A lone tryptophan projects from a helix of the KEOPS complex Pcc1-like subunit from Euryarchaeota, offering a broad aromatic face to an approaching binder. Here that binder is an antibody Fv, with a heavy chain (HC) and a light chain (LC), each numbered sequentially rather than by antibody convention. All structures and effects below are predictions from a structural model, plausible but unverified by experiment.

Target: MIKMDRKIKLKIYTPNKDIVYKALKMEIDSAPYKKTSTIFENNEDFLYLQISSKDLSALRGTFNSYMNWLKVIMENLDE

Starting design: VH: QVQLQESGPGLVAPSQSLSITCTVSGFSLDDSSVNWVRQPPGKGLEWLGMIMIYDIKAYNSALKSRLSISKDNSKSQVFLKMNSLHTDDTARYYCARRGGDRTDYWGQGTTLTVSS VL: DIVLTQSPASLSASVGETVTITCRASGNLFGVLAWYQQKQGKSPQLLVYSFDDLEDGVPSRFSGSGSGTQYSLKINSLQPEDFGSYYCQHEGLPPWTFGGGTKLEIK

The predicted pose of the binder on its target:
């Protein structure tokens, strides 16, 4: 069985782009996910998030973790 | 050198409000999160909530309706407010820094007694 | 909310023994778990973060292990200073929760 890197790539559009970037980046940089690699960039029009792994279960778990953090951050900002 | 110090009223009557201040030094509230944790006498640790940069907050689900966390970055202070106190809220209250990937520094804690 | 179940709740052991404390989670933690030591009358102190990374200054006789929903703290060759209470905590998505604690007593 050949295991290949699987990737999730996401563009995030938010009126609070810089704040969302800084807050989520703090959690991404803190995350101990040893089987995944993450790219997170603050582009002019959107935030770019890429998660890569050879382990599908790890990929799903890391993605879910980041989406949960994003939910917390955005809920705080929409108030 | 990172330090956190809690200060509070010590004794409060039931139904009143609690306000505890966490004064920090050796790090910036602009790039670290602060947690609040309590421990009733002889019991375990209970997470109360946290505050992040830009006042992003999360709270213990069971206590959310009674809790408010805020901070003043210019004074290096974080505040815990809890309304409608019960005797069950008697505990030692801690603030703790989350720096990077771990909660690495804790204050000494301050004791709150809720008693008639 | 993630529930952490620690076992045993209390443990008696002699100096020089090896002990293991476990922490079971109601959902996958993805390794975002810490262990704290608390000596009587003192604040908690971080021992292990990210399930198996030792905090600076913690003796190598402490080790963490686990994955998914099952994690352990092992203390080899107990010393007199190791007696106290131990807590696991997850630091994933808030709300964060602690295990119920394990009290380690001298036999």
């Amino acid at each position: 069985m050949i295991k290949m890197d699987r990737k999730i790539k996401l563009k995030i559009y938010t009126p609070n782009k810089d704040i969302v970037y800084k807050a989520l980046k703090m959690e991404i940089d803190s995350a101990p996910y040893k089987k995944t690699s993450t790219i997170f960039e603050n582009n002019e029009d959107f935030l770019y998030l890429q998660i890569s792994s050879k382990d599908l279960s790890a990929l799903r778990g890391t993605f879910n973790s980041y989406m949960n953090w994003l939910k917390v951050i955005m809920e705080n900002l929409d108030e | 050198q990172v330090q956190l110090q809690e200060s509070g009223p010590g004794l409060v009557a039931p139904s009143q409000s609690l306000s505890i201040t966490c004064t920090v030094s050796g790090f910036s509230l602009d790039d670290s999160s602060v947690n609040w944790v309590r421990q009733p006498p002889g019991k375990g640790l209970e997470w109360l909530g946290m505050i992040m940069i830009y006042d992003i907050k999360a709270y213990n689900s069971a206590l959310k309706s009674r809790l408010s966390i805020s901070k003043d970055n210019s004074k290096s202070q974080v505040f815990l407010k809890m309304n409608s106190l019960h005797t069950d809220d008697t505990a030692r209250y801690y603030c703790a820094r989350r720096g990077g990937d771990r909660t690495d520094y804790w204050g000494q804690g301050t004791t709150l007694t809720v008693s008639s | 909310d993630i529930v952490l179940t620690q076992s045993p709740a209390s443990l008696s052991a002699s100096v020089g023994e090896t002990v293991t404390i476990t922490c079971r989670a109601s959902g996958n933690l993805f390794g975002v778990l810490a262990w704290y030591q608390q000596k009587q009358g003192k604040s908690p102190q971080l021992l292990v973060y990210s399930f198996d990374d030792l905090e600076d200054g913690v003796p190598s006789r402490f080790s963490g292990s686990g994955s998914g929903t099952q994690y352990s703290l092992k203390i080899n060759s107990l010393q007199p200073e190791d007696f106290g209470s131990y807590y696991c905590q997850h630091e994933g998505l808030p709300p964060w929760t602690f295990g119920g604690g394990t009290k380690l007593e001298i036999k």

The tryptophan is target W69, initially surrounded by HC M52, LC P94 and LC W96. The HC also covers target helix residues I19, K22, A23, I73 and N76, while the LC meets a target loop formed by P32, Y33 and K34. Each design is built on the best so far, the incumbent, and compared with it.

## Design 1: HC Y54R

The HC Y54R variant is predicted to bind less avidly than the incumbent. The tyrosine, in CDR-H2, lies against target I19 and K22. Arginine removes the ring and brings positive charge near a lysine, either of which could be costly, but the variant has no reliable pose to inspect. The starting design stays.

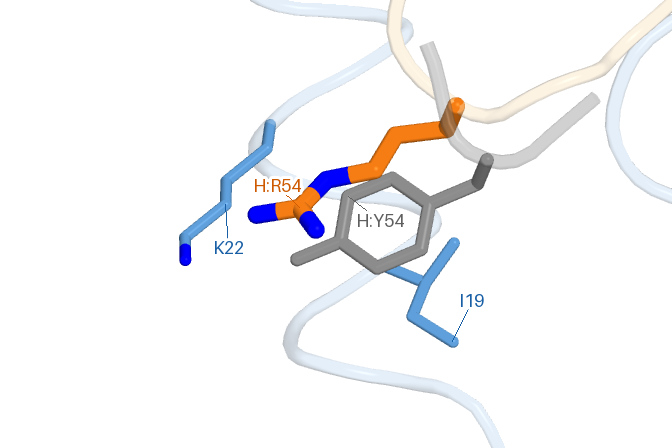
HC Y54R beside target I19 and K22, with the old side chain gray, the new one orange and target residues blue. In every panel, a dashed line is a polar contact in that particular model; the description keeps to bonds found in a majority of the models.

## Design 2: HC M52I and G100P

As far as predicted binding goes, HC M52I with HC G100P is neutral. Methionine rests on target E27 and W69, whereas isoleucine only grazes E27. Proline, which has no amide hydrogen, gives up the glycine's backbone hydrogen bond to target S30. These losses have little apparent cost, but the pair is not kept.

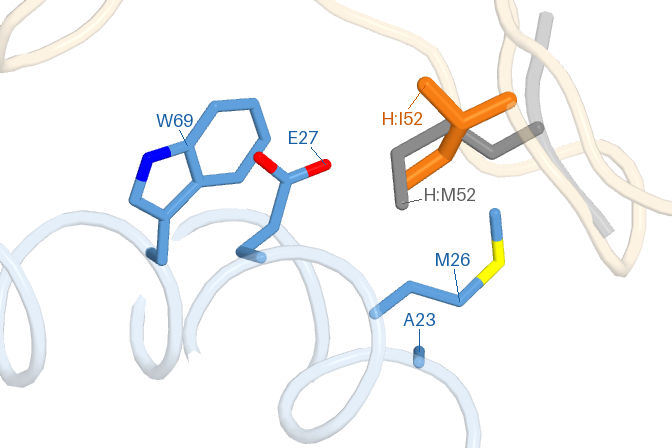
HC M52I with target A23, M26, E27 and W69.

## Design 3: HC Y54V and LC S50N

For HC Y54V with LC S50N, the computed strength of binding shrinks. The original residues contact target I19 and K22, and target P32, respectively; the variant cannot be placed with confidence. A second setback on removing HC Y54 suggests that its ring matters, although the LC mutation may contribute. Both are dropped.

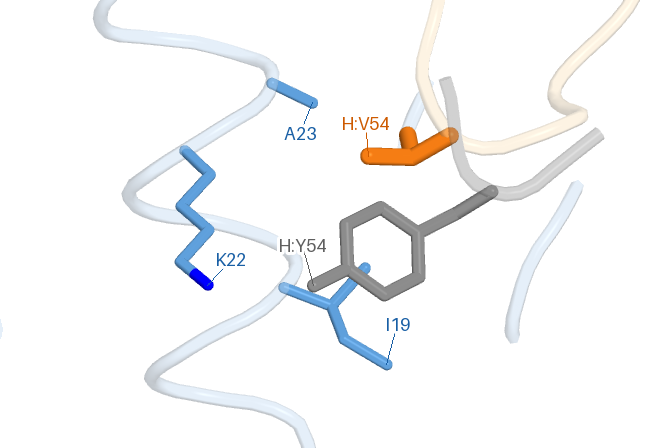
HC Y54V with target I19, K22 and A23.

## Design 4: LC E91N

In the model, LC E91N renders the binder much stickier toward the target. Neither residue at this CDR-L3 position makes a steady target contact, so the effect of removing the charge is presumably indirect.

The pose shifts. HC M52 reaches target A23, the HC G100 backbone hydrogen-bonds to target E27, and HC D101 to target Y33. Salt bridges from HC R98 to target E27 and from LC D52 to target K34 disappear. This design becomes the incumbent.

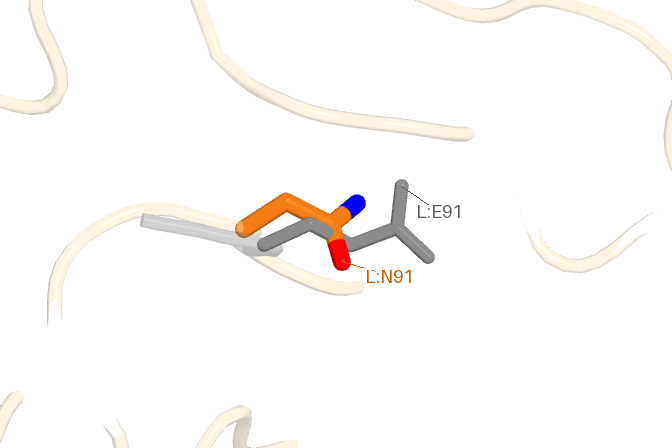
LC E91N, with no target residue near enough to draw.

## Design 5: HC S32D

HC S32D brings a large loss in predicted affinity. The CDR-H1 serine just brushes target M26, and aspartate finds no lasting partner. A charge may be unwelcome so near that nonpolar side chain. The binder shifts, recovering both salt bridges but pulling HC M52 off target A23 and M26. Serine stays.

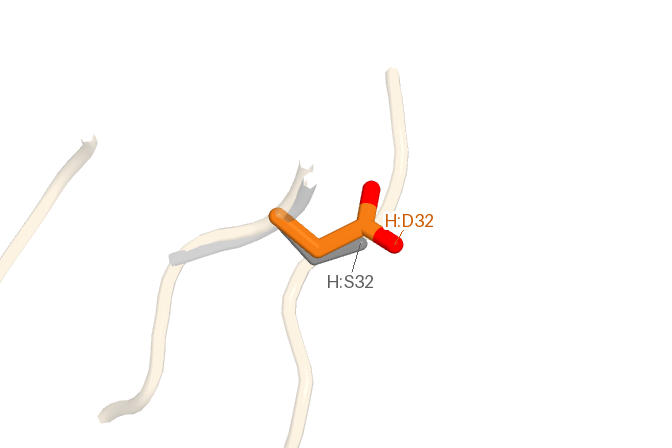
HC S32D, with no target residue within drawing range.

## Design 6: LC V32A

The LC V32A variant is expected to bind far less avidly than the incumbent. Valine, in CDR-L1, lightly touches target G61 and S65; alanine sits against target P32 in an altered pose. HC M52 again leaves target A23 and M26, and HC G100 loses its bond to target E27. The rearrangement may matter more than the local contact. The mutation is rejected.

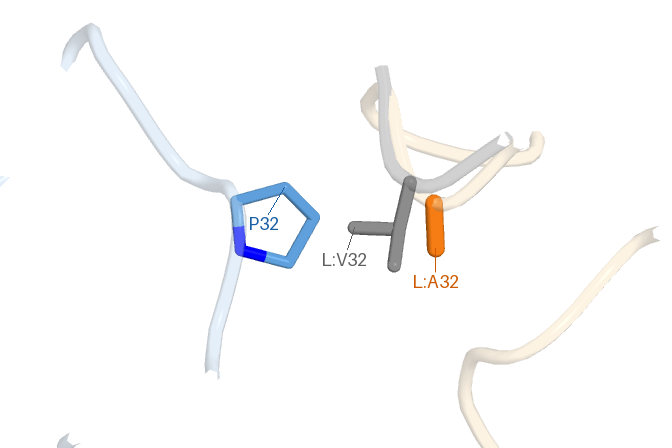
LC V32A with target P32.

## Design 7: HC S32R and I56R

For modelled binding, HC S32R with HC I56R is strongly detrimental. The serine borders target M26, the isoleucine lies on target I73 and N76, and the variant yields no dependable pose. Long, charged side chains plausibly suit neither spot, but their effects cannot be separated. The incumbent stands.

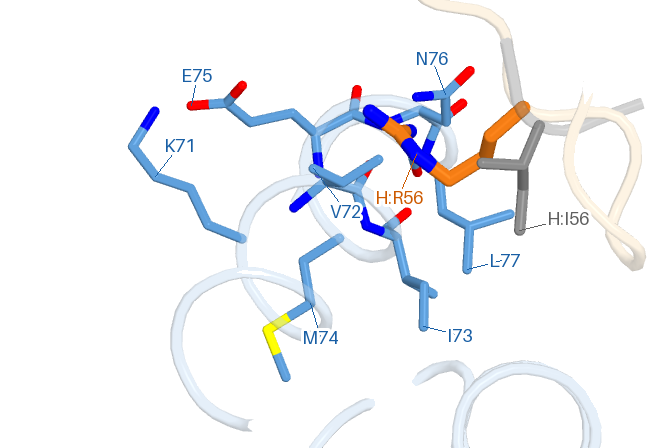
HC I56R beside target residues K71 through L77, including I73 and N76.

## Design 8: LC F30E

With LC F30E, the expected strength of binding persists. Phenylalanine lies against target R60 and N64. Glutamate keeps the N64 contact and forms a salt bridge with R60, perhaps gaining about as much from the ion pair as it pays in lost packing and desolvation. It is not adopted.

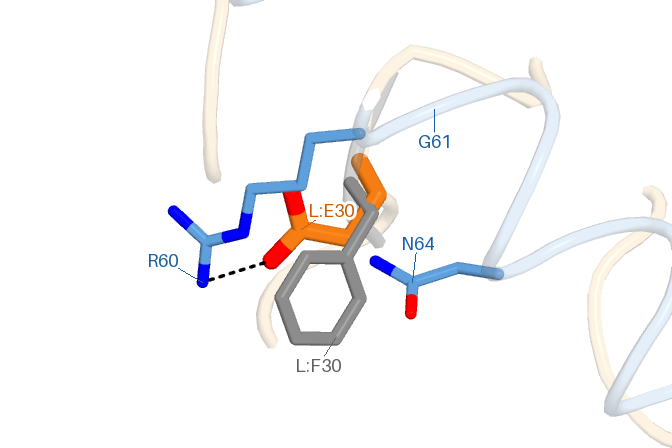
LC F30E with target R60, G61 and N64.

## Design 9: LC V32N

LC V32N is predicted to make the binder much less sticky. Like valine, asparagine skims target G61 and S65, and it also grazes N64. Elsewhere, hydrogen bonds vanish from HC D101 to target Y33 and S65, and from LC Y49 to the target P32 backbone. The polar amide may disturb this network without supplying a replacement. Valine is retained.

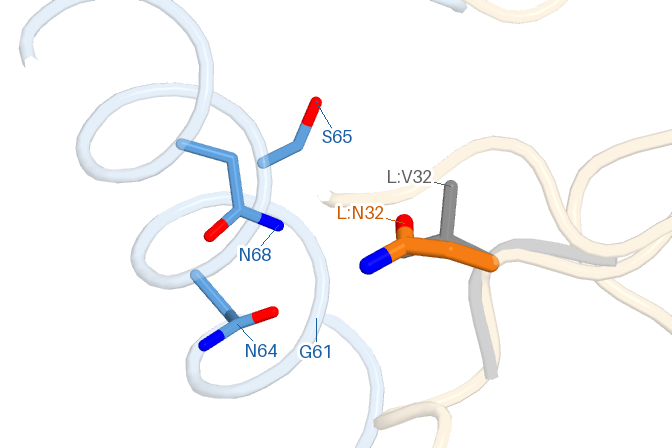
LC V32N with target G61, N64, S65 and N68.

## Design 10: LC G92Y and P94I

LC G92Y with LC P94I gives a gain in predicted affinity. Glycine scarcely reaches target N68, whereas tyrosine lies across target Y33, G61 and S65 and hydrogen-bonds to the G61 backbone. A glycine in a helix leaves room for just such a ring. Isoleucine keeps the proline's contact with target V72, adds W69, and makes a backbone hydrogen bond to target N68, plausibly through the amide hydrogen that proline lacks.

The pose moves, restoring the HC R98 salt bridge and taking HC M52 off target A23 and M26. Both mutations enter the incumbent and share the credit.

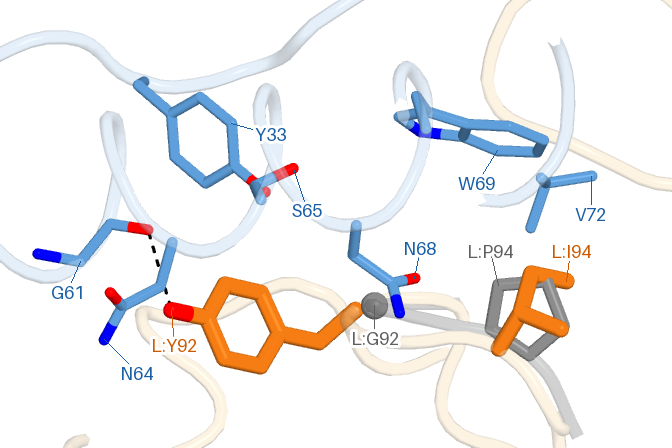
LC G92Y and P94I with target Y33, G61, S65, N68, W69 and V72.

## Design 11: LC F30N and D53E

The variant with LC F30N and LC D53E is predicted to bind about as well as the incumbent. Asparagine trades the ring's packing on target G61 for glancing contacts with target Y33, S57 and G61. The longer glutamate forms a salt bridge with target K34, where aspartate had no steady partner. The changes may cancel, or both may be minor. Neither is kept.

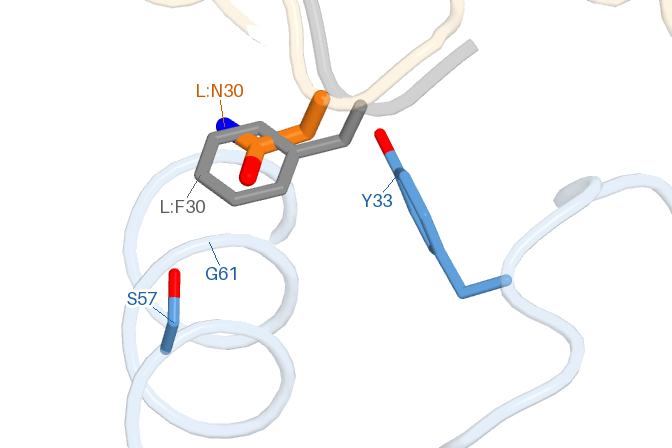
LC F30N with target Y33, S57 and G61.

## Design 12: LC L29V

As far as computed binding goes, LC L29V is neutral. Neither side chain engages the target consistently, and the smaller hydrophobe presumably supports CDR-L1 equally well. Leucine remains.

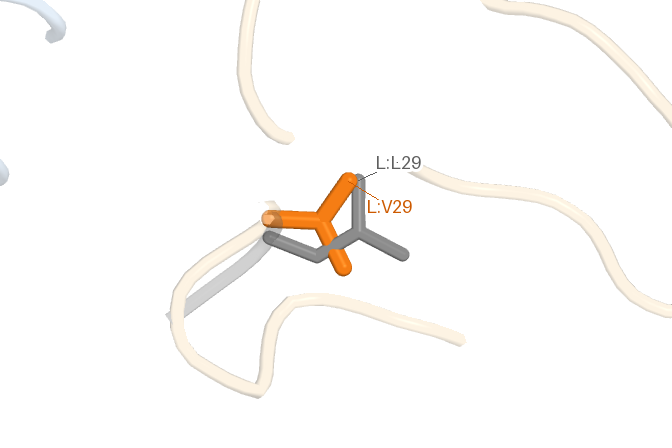
LC L29V, with no target residue close enough to show.

## Design 13: HC R98Y and LC S50T

For HC R98Y with LC S50T, the predicted strength of binding holds. Tyrosine abandons the arginine's salt bridge to target E27 and its packing on target W69. Threonine, with an extra methyl, sits more fully on target P32, and HC G100 gains a backbone hydrogen bond to target S30. The bridge thus looks dispensable, or at least replaceable. The incumbent is unchanged.

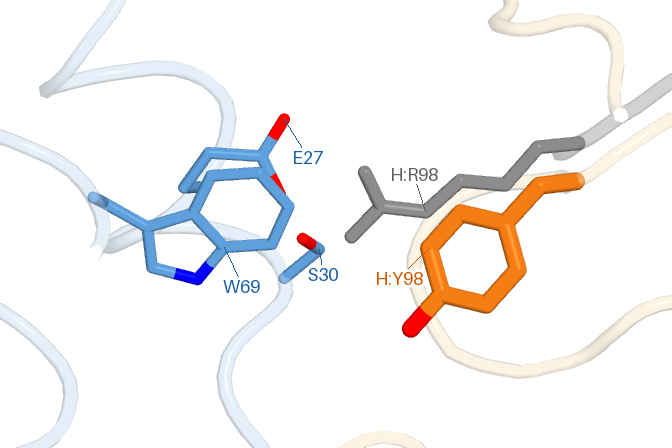
HC R98Y with target E27, S30 and W69.

## Design 14: HC M52I and LC V32A

Together, HC M52I and LC V32A render the modelled binder stickier. Both contacts become lighter: isoleucine grazes target E27 and W69 where methionine pressed on W69, and alanine brushes target P32 and Y33 where valine packed. Their neighbors gain, with HC I53 settling on target K22, LC F30 on target Y33 and LC S50 on target P32.

LC V32A alone was strongly unfavorable in design 6, so context matters. The remodelled CDR-L3, the accompanying HC mutation, or both may explain the difference. The pair joins the incumbent.

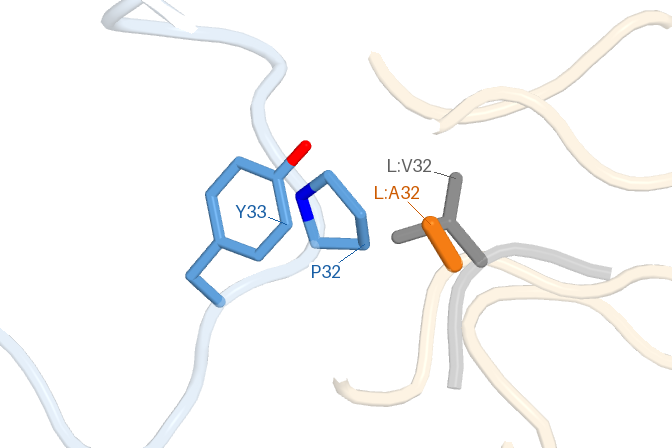
LC V32A with target P32 and Y33.

## Design 15: LC F30Y

LC F30Y yields parity in predicted affinity. Tyrosine preserves the ring's contacts with target Y33 and G61, loses that with target A58, and finds no hydrogen bond to the target for its hydroxyl. This fits the tolerance seen earlier at this position. Phenylalanine stays.

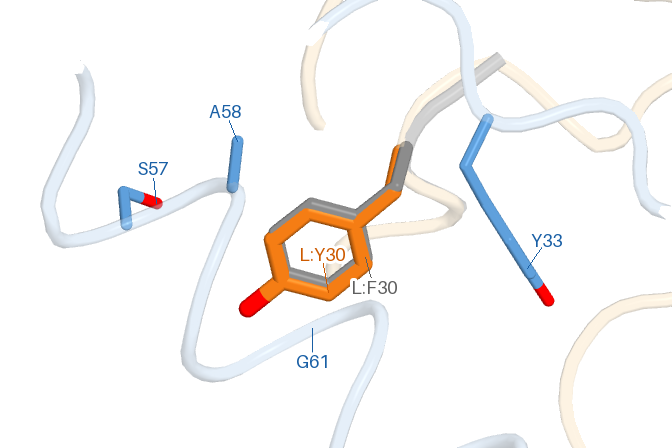
LC F30Y with target Y33, S57, A58 and G61.

## Design 16: LC Y92G and I94P

The variant with LC Y92G and LC I94P is expected to bind far less avidly than the incumbent. Restoring the starting residues erases the hydrogen bonds to target G61 and N68. Glycine only skims target Y33 and W69, proline keeps W69 but loses target V72, and LC W96 comes away from W69. The reversal supports the value of the pair, without dividing it between them, and is discarded.

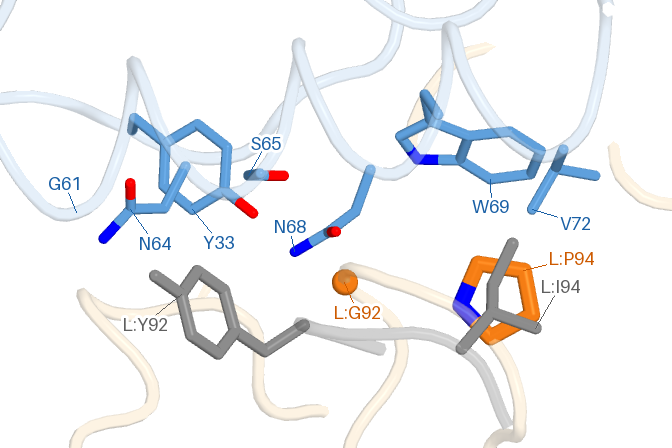
LC Y92G and I94P with target Y33, G61, S65, N68, W69 and V72.

## What the target favors

The best overall is design 14, carrying HC M52I and LC V32A, E91N, G92Y and P94I. Its modelled interface is confident, and its predicted binding is far better than that of the start.

Final design: VH: QVQLQESGPGLVAPSQSLSITCTVSGFSLDDSSVNWVRQPPGKGLEWLGMIIIYDIKAYNSALKSRLSISKDNSKSQVFLKMNSLHTDDTARYYCARRGGDRTDYWGQGTTLTVSS VL: DIVLTQSPASLSASVGETVTITCRASGNLFGALAWYQQKQGKSPQLLVYSFDDLEDGVPSRFSGSGSGTQYSLKINSLQPEDFGSYYCQHNYLIPWTFGGGTKLEIK

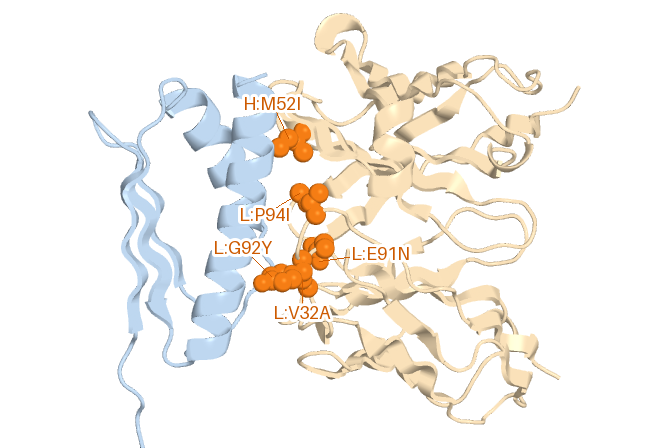
The final complex, with the target pale blue, the binder pale orange and side chains that differ from the start as orange spheres.

The predictions favor an aromatic residue at LC 92, covering target Y33, G61 and S65, paired with a hydrophobe at LC 94 that meets target W69 and V72 and offers its backbone to N68. HC M50 and LC W96 complete the packing around target W69. Asparagine is preferred to glutamate at LC 91, and in this setting so is the combination of LC A32 and HC I52.

On the HC side, the predictions favor keeping the Y54 ring on target I19 and K22, serine at position 32 and, less certainly, the hydrophobic I56 on target I73. They argue against charge at these positions and against asparagine at LC 32. LC 30 accepts varied chemistry, and salt bridges to target E27, K34 or R60 are no dependable route to improvement. Close packing with hydrogen bonds from CDR-L3 appears to count for more.